# Mutating a nanobody against a bacterial DUF4325 protein

The target is a bacterial DUF4325 domain-containing protein, and the sequence used may be just one domain of it. The site is mostly helical, mixing hydrophobic side chains with asparagines and lysines.

Target sequence: MEQEFKLSVYDVMQDPTPSGRTSEDGSPAGDTIRKLILDNWDKHEKVSIYFDGIMQMTRPFCDEAFGKILEERTLEEFNDRLHFPDANDSILKELNSALKIRMKIIKSKKEREDMAGG

Starting nanobody (VHH): EVQLVESGGGVVQPGGSLRLSCAASGFPLNFPAMYWYRQAAGIERELIASITRGGSTNYADSVKGRFTISRDNSENTMYLQMNSLRAEDTGLYYCVKNFINLSDPPWDEEYLHWGQGTLVTVSS

Structure prediction before any mutation:
Amino acid sequence: MEQEFKLSVYDVMQDPTPSGRTSEDGSPAGDTIRKLILDNWDKHEKVSIYFDGIMQMTRPFCDEAFGKILEERTLEEFNDRLHFPDANDSILKELNSALKIRMKIIKSKKEREDMAGG
Amino acid sequence: EVQLVESGGGVVQPGGSLRLSCAASGFPLNFPAMYWYRQAAGIERELIASITRGGSTNYADSVKGRFTISRDNSENTMYLQMNSLRAEDTGLYYCVKNFINLSDPPWDEEYLHWGQGTLVTVSS
């Protein structure tokens, strides 16, 4: 098992202001980033995300790329495996906003499922 | 499982000192930003001190110069040194972290891990 998978958002997206959720016509989007992260999750001890070349990310992109990882991995797994070594304050604000909203969505879905199952 | 256990609260006279401790467990070695909140009776919880993973600290104006946050990463324990205590410092003191380790500043209360609190009473 390799120690670290490094992913440059700019190298994948080739766009300083990435905004899309779903890959179309082979063009990368937020789901492309998430797939790369998840495909490499079990092959490495940690996954490190780099934002060099990124000026701004939209909330939909951040949610699709990073927030939706919480649909498939626990909070503990996310915190242990996923790192953001070069995120500046602006990037962190965008990530935090997207993650907070996704957490609300997951919690709300679980509450509805528990009520329906009960 | 994340656990935050505060200790060190008690009764002290104005001008006195106390040292609060927060034993943290259940999160990975890359220790997140940590916070101290306090709550006096009839008042909303107040963020009073923070320390980042890199060790940078910040304080509410009401405690600046009197309180010092620190942590010992080898023992996964955070501290709050409280000096020159005043009656208005009376309250329940909480050790706090965000659900997500990378996050700073603190999120809304429902997305924070809270300790049980330790009571500090400053009375003459």
């Amino acid at each position: 098992m390799e120690q670290e998978f490094k992913l440059s958002v700019y190298d994948v997206m080739q766009d300083p202001t990435p905004s899309g959720r779903t890959s179309e016509d082979g063009s990368p989007a937020g789901d492309t980033i998430r797939k790369l992260i998840l495909d490499n999750w079990d092959k490495h001890e940690k996954v490190s995300i780099y934002f060099d070349g990124i000026m701004q990310m939209t909330r939909p992109f951040c949610d699709e790329a990073f927030g939706k990882i919480l649909e498939e991995r626990t909070l503990e797994e996310f915190n242990d495996r996923l790192h953001f070594p070069d995120a500046n304050d602006s990037i962190l604000k965008e990530l935090n906003s997207a993650l907070k909203i996704r957490m609300k969505i997951i919690k709300s879905k679980k509450e509805r499922e528990d009520m329906a199952g009960g | 499982e994340v656990q935050l256990v505060e200790s060190g609260g008690g009764v002290v006279q104005p001008g006195g000192s106390l040292r609060l401790s927060c034993a943290a467990s259940g999160f990975p070695l890359n220790f997140p930003a940590m916070y101290w909140y306090r709550q006096a009776a009839g008042i909303e919880r107040e963020l009073i001190a923070s320390i980042t993973r890199g060790g940078s600290t910040n304080y509410a104006d009401s405690v600046k110069g009197r309180f010092t946050i620190s942590r010992d990463n080898s023992e996964n324990t955070m501290y709050l040194q409280m000096n020159s205590l005043r009656a208005e410092d009376t309250g329940l003191y909480y050790c706090v972290k965000n659900f997500i380790n990378l996050s700073d500043p603190p999120w809304d209360e429902e997305y924070l891990h809270w300790g049980q609190g330790t009571l500090v009473t400053v009375s003459s």

All structures and binding outcomes here come from computational prediction, and none has been measured experimentally. Residues are numbered sequentially along each chain, not by an antibody scheme.

The starting nanobody meets the target through CDR3, where every mutation below sits. Each variant is built from, and compared with, the baseline, meaning the best design so far.

## 1. F99N

Nanobody F99 rests against target L75 and M103 and makes a backbone hydrogen bond to target N79. With asparagine here, computed binding goes down.

The complex cannot be modelled reliably. Asparagine could still make the backbone bond, so the likelier problem is losing the ring that covers two hydrophobic side chains.

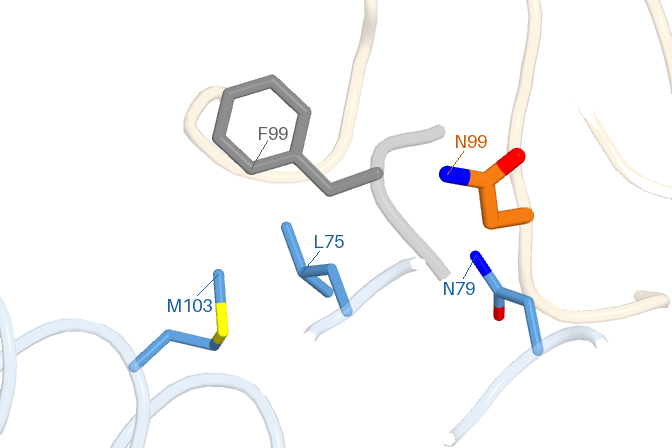
F99N overlaid on the baseline pose, with the old side chain in gray, the new one in orange and target L75, N79 and M103 in blue. These views use one predicted model apiece and draw its polar contacts as dashes; only those that persist from model to model count as bonds in the text.

## 2. S103N

The nanobody's S103 hydrogen-bonds to target N96. Predicted affinity falls when it becomes asparagine.

No dependable binding geometry emerges. Asparagine can also hydrogen-bond, but its larger amide may not suit the spacing that serine fits.

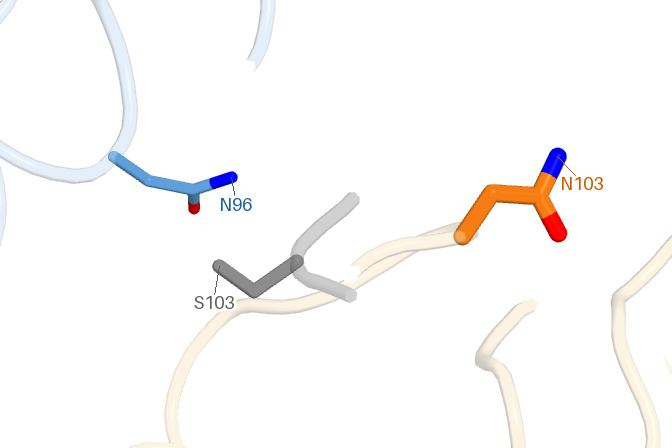
S103N superimposed on the baseline pose beside target N96.

## 3. L102R

Arginine replaces nanobody L102, which sits against target F84 and L92. The mutation lowers computed binding.

The variant's placement is uncertain, but a charge among hydrophobic residues would probably shed water with little compensation.

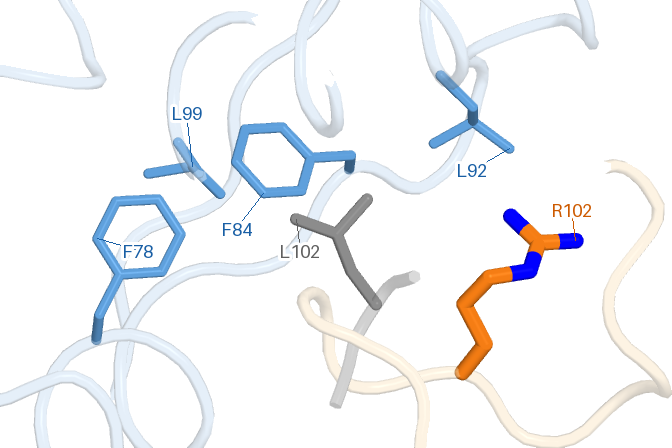
L102R with target F78, F84, L92 and L99.

## 4. K97S

Nanobody K97 only grazes target N79. Shortening it to serine sends predicted affinity down.

There is no trustworthy pose, and so faint a contact does not explain the loss. Lying at the base of CDR3, the lysine might support the loop's shape.

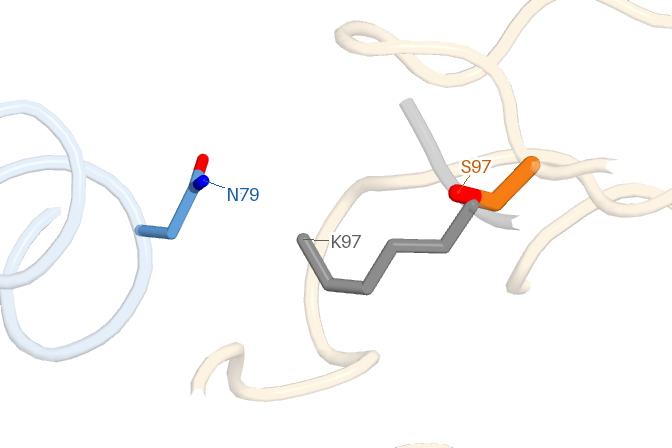
K97S near target N79.

## 5. W107P

Nanobody W107 lies across target N96, L99, K100 and M103. Computed binding drops with proline in its place.

The prediction does not settle on an interface. Proline removes the broad indole ring and restricts the backbone, and either could be responsible.

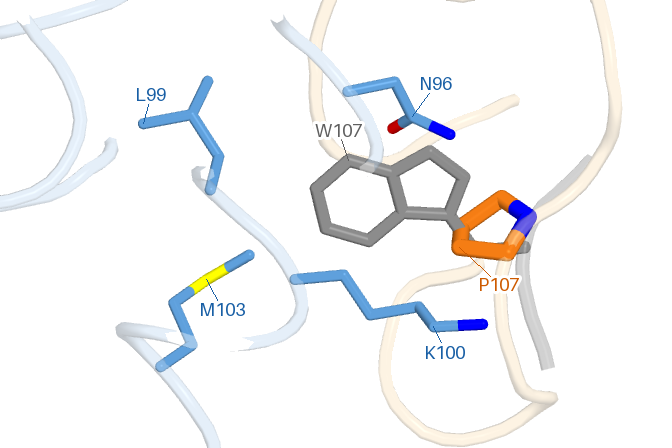
W107P with target N96, L99, K100 and M103.

## 6. W107F

The same tryptophan, spanning target N96, L99, K100 and M103, now becomes phenylalanine. Predicted affinity falls.

New contacts cannot be assigned with confidence. An aromatic ring alone seems insufficient, suggesting that the indole's size or its NH matters.

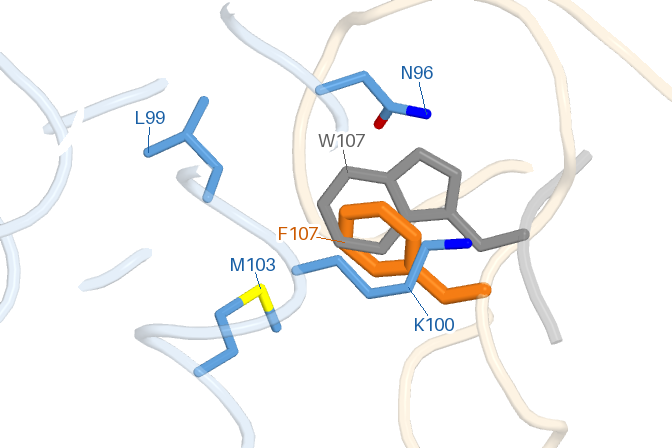
W107F alongside target N96, L99, K100 and M103.

## 7. F99Y

This mutation adds a hydroxyl to nanobody F99, the ring touching target L75 and M103. Computed binding is essentially unchanged, and the baseline keeps phenylalanine.

Y99 retains both contacts and the backbone hydrogen bond to target N79. Taken with F99N, this suggests that the ring does the work and the hydroxyl is merely tolerated.

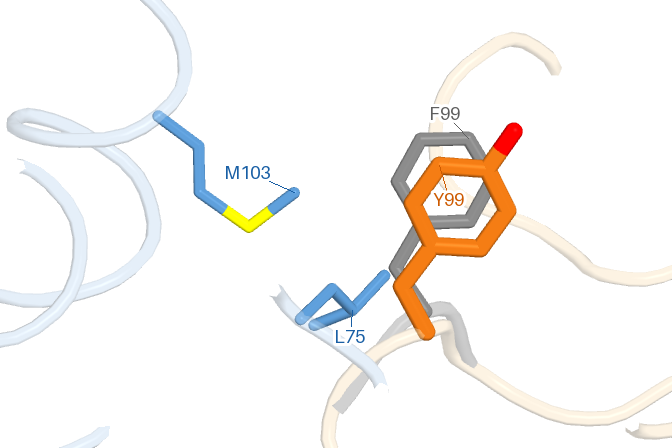
F99Y with target L75 and M103.

## 8. D108K

Nanobody D108 makes marginal contact with target K100, and lysine reverses its charge. The result is lower predicted affinity.

The modelled complex is too uncertain to read. Repulsion is a reasonable guess, since this stretch of the target carries K100, K104 and K107.

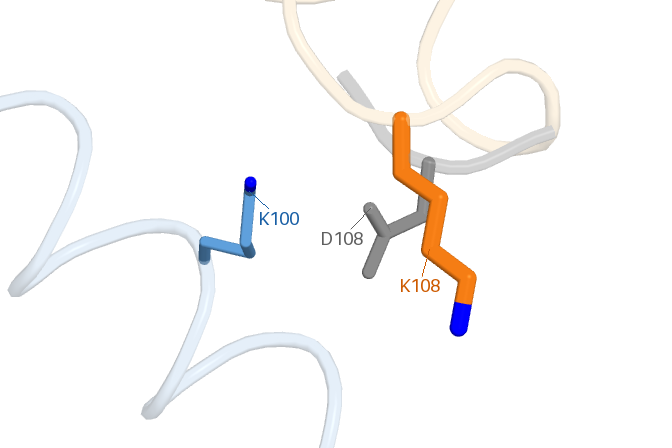
D108K next to target K100.

## 9. W107Q

Glutamine takes over from nanobody W107, which covers target N96, L99, K100 and M103. Computed binding goes down.

No convincing pose results. Glutamine offers a side-chain NH, as tryptophan does, but that apparently cannot replace a wide, flat surface.

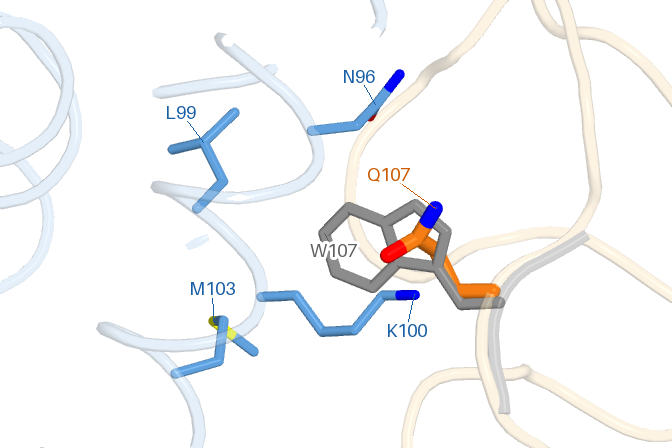
W107Q overlaid on the baseline pose with target N96, L99, K100 and M103.

## 10. W107L

Here nanobody W107 trades its indole, lying on target N96, L99, K100 and M103, for a branched aliphatic side chain. Predicted affinity declines.

The interface is unresolved. Hydrophobicity alone does not appear to be enough, and all the replacements so far fit a need for tryptophan's size and shape.

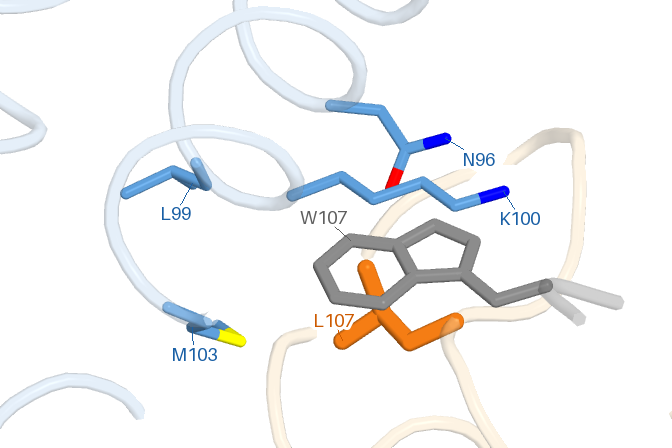
W107L beside target N96, L99, K100 and M103.

## 11. Y111F

Nanobody Y111 contacts target M103 and K104, and phenylalanine removes its hydroxyl. Computed binding goes up, and Y111F joins the baseline.

F111 keeps both contacts and also reaches target K107, while nanobody I100 picks up target L70. The less polar ring may sit more comfortably against methionine and the hydrocarbon stems of the lysines.

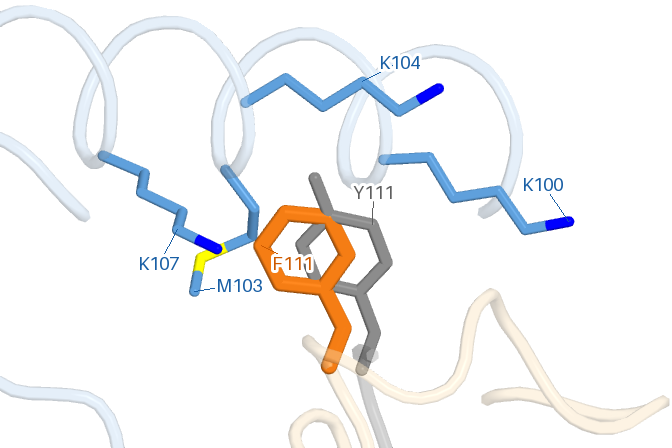
Y111F with target K100, M103, K104 and K107.

## 12. D104F

Nanobody D104 just brushes target N96. With phenylalanine there, predicted affinity rises sharply, so the baseline now carries D104F/Y111F.

F104 nestles against target L92, L95, N96 and L99. Nanobody W107 gains a hydrogen bond to target N96, and L102 gains packing against target L92. Meanwhile, nanobody S103 loses its bond to target N96, and I100 loses its contact with target L70.

The likely explanation is that a ring covers three leucines that a carboxylate suits poorly, outweighing those losses. A residue making little contact can lie beside useful, unoccupied surface.

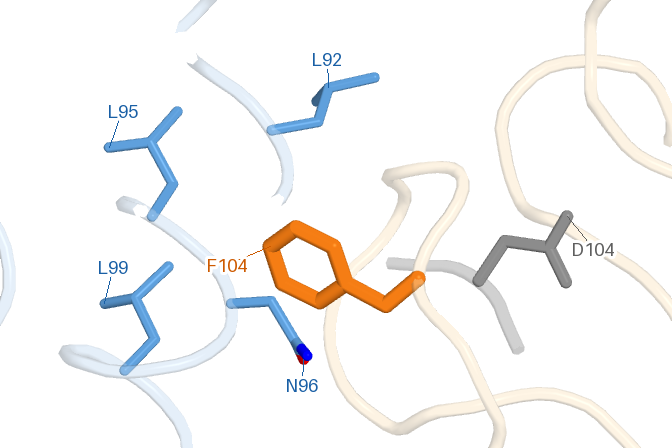
D104F with target L92, L95, N96 and L99.

## 13. W107S

In this baseline, nanobody W107 hydrogen-bonds to target N96 and leans on L99, K100 and M103. Swapping in serine brings computed binding down steeply.

The nanobody can no longer be placed reliably. Serine is presumably too short to supply either the packing or the hydrogen bond.

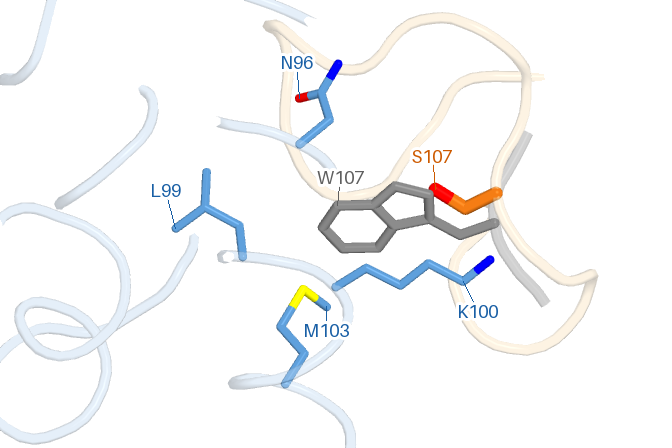
W107S near target N96, L99, K100 and M103.

## 14. N101L

Leucine replaces nanobody N101, which touches target N79 and forms a backbone hydrogen bond with it. Predicted affinity falls by a wide margin.

With no credible pose, the cause is open. The two side chains are similar in size, so the amide may matter for its polar neighbour or for holding the backbone in position.

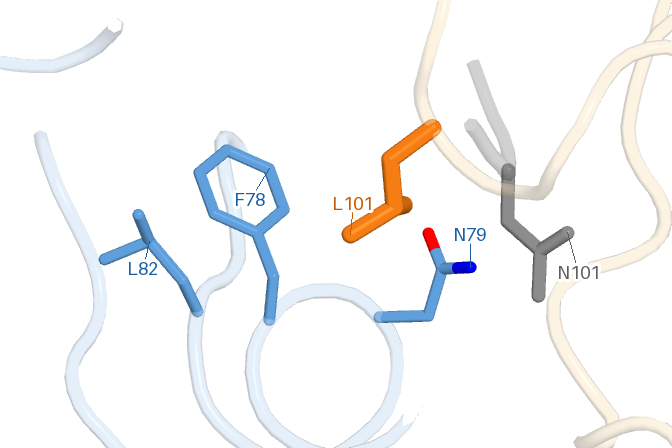
N101L laid over the baseline pose with target F78, N79 and L82.

## 15. E110R

Nanobody E110 lies against target K107. Changing it to arginine causes a large drop in computed binding.

The new contacts are uncertain. A positive charge facing the target's lysines is probably unfavourable, as D108K also suggests.

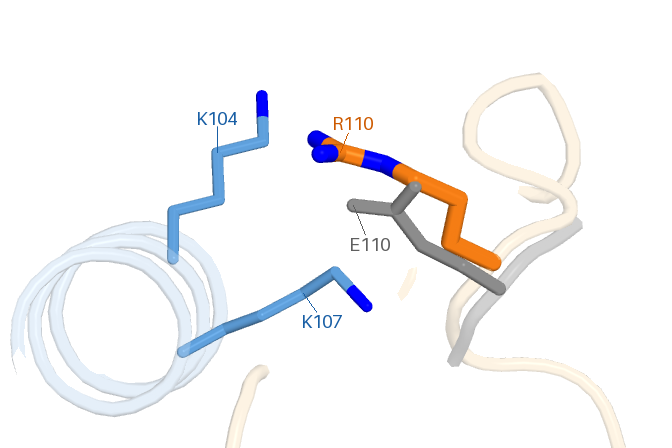
E110R with target K104 and K107.

## What this target wants from a binder

The best design overall is D104F/Y111F, with a confidently modelled interface and predicted binding far above that of the start.

Final nanobody: EVQLVESGGGVVQPGGSLRLSCAASGFPLNFPAMYWYRQAAGIERELIASITRGGSTNYADSVKGRFTISRDNSENTMYLQMNSLRAEDTGLYYCVKNFINLSFPPWDEEFLHWGQGTLVTVSS

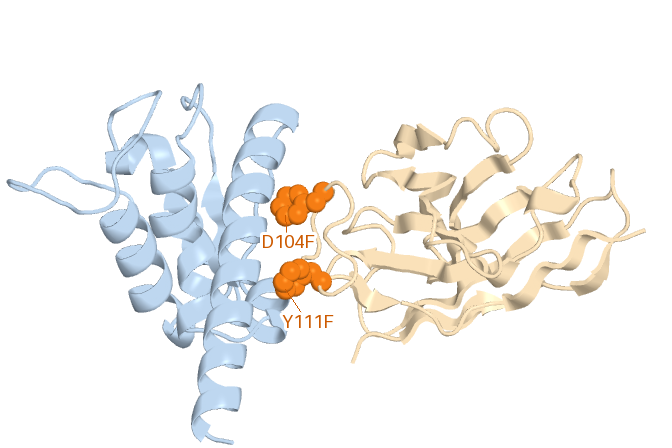
The final complex, with the target in pale blue, the nanobody in pale orange and the mutated side chains F104 and F111 as orange spheres.

The predictions favor a CDR3 that spreads hydrophobic side chains along the target's helices. Nanobody F104 covers the patch of target L92, L95 and L99, and F111 is preferred over tyrosine against target M103, K104 and K107. Nanobody position 107 wants tryptophan over every alternative tried, while position 99 accepts either phenylalanine or tyrosine. Nanobody L102 covers target F84 and L92, and I100, which no variant tests, touches target L75 and F78.

Polar contacts complete the modelled interface. Target N79 takes backbone hydrogen bonds from nanobody F99 and N101, and target N96 bonds to W107. Acidic residues suit nanobody positions 108 and 110: in the final design, D108 forms a salt bridge with target K104 and E110 rests against target K107.

On the nanobody, the predictions argue against positive charge at 102, 108 or 110, smaller side chains at 99 or 107, and leucine at 101. They also favor keeping K97 and S103, although each is tested with just one replacement, in the starting design.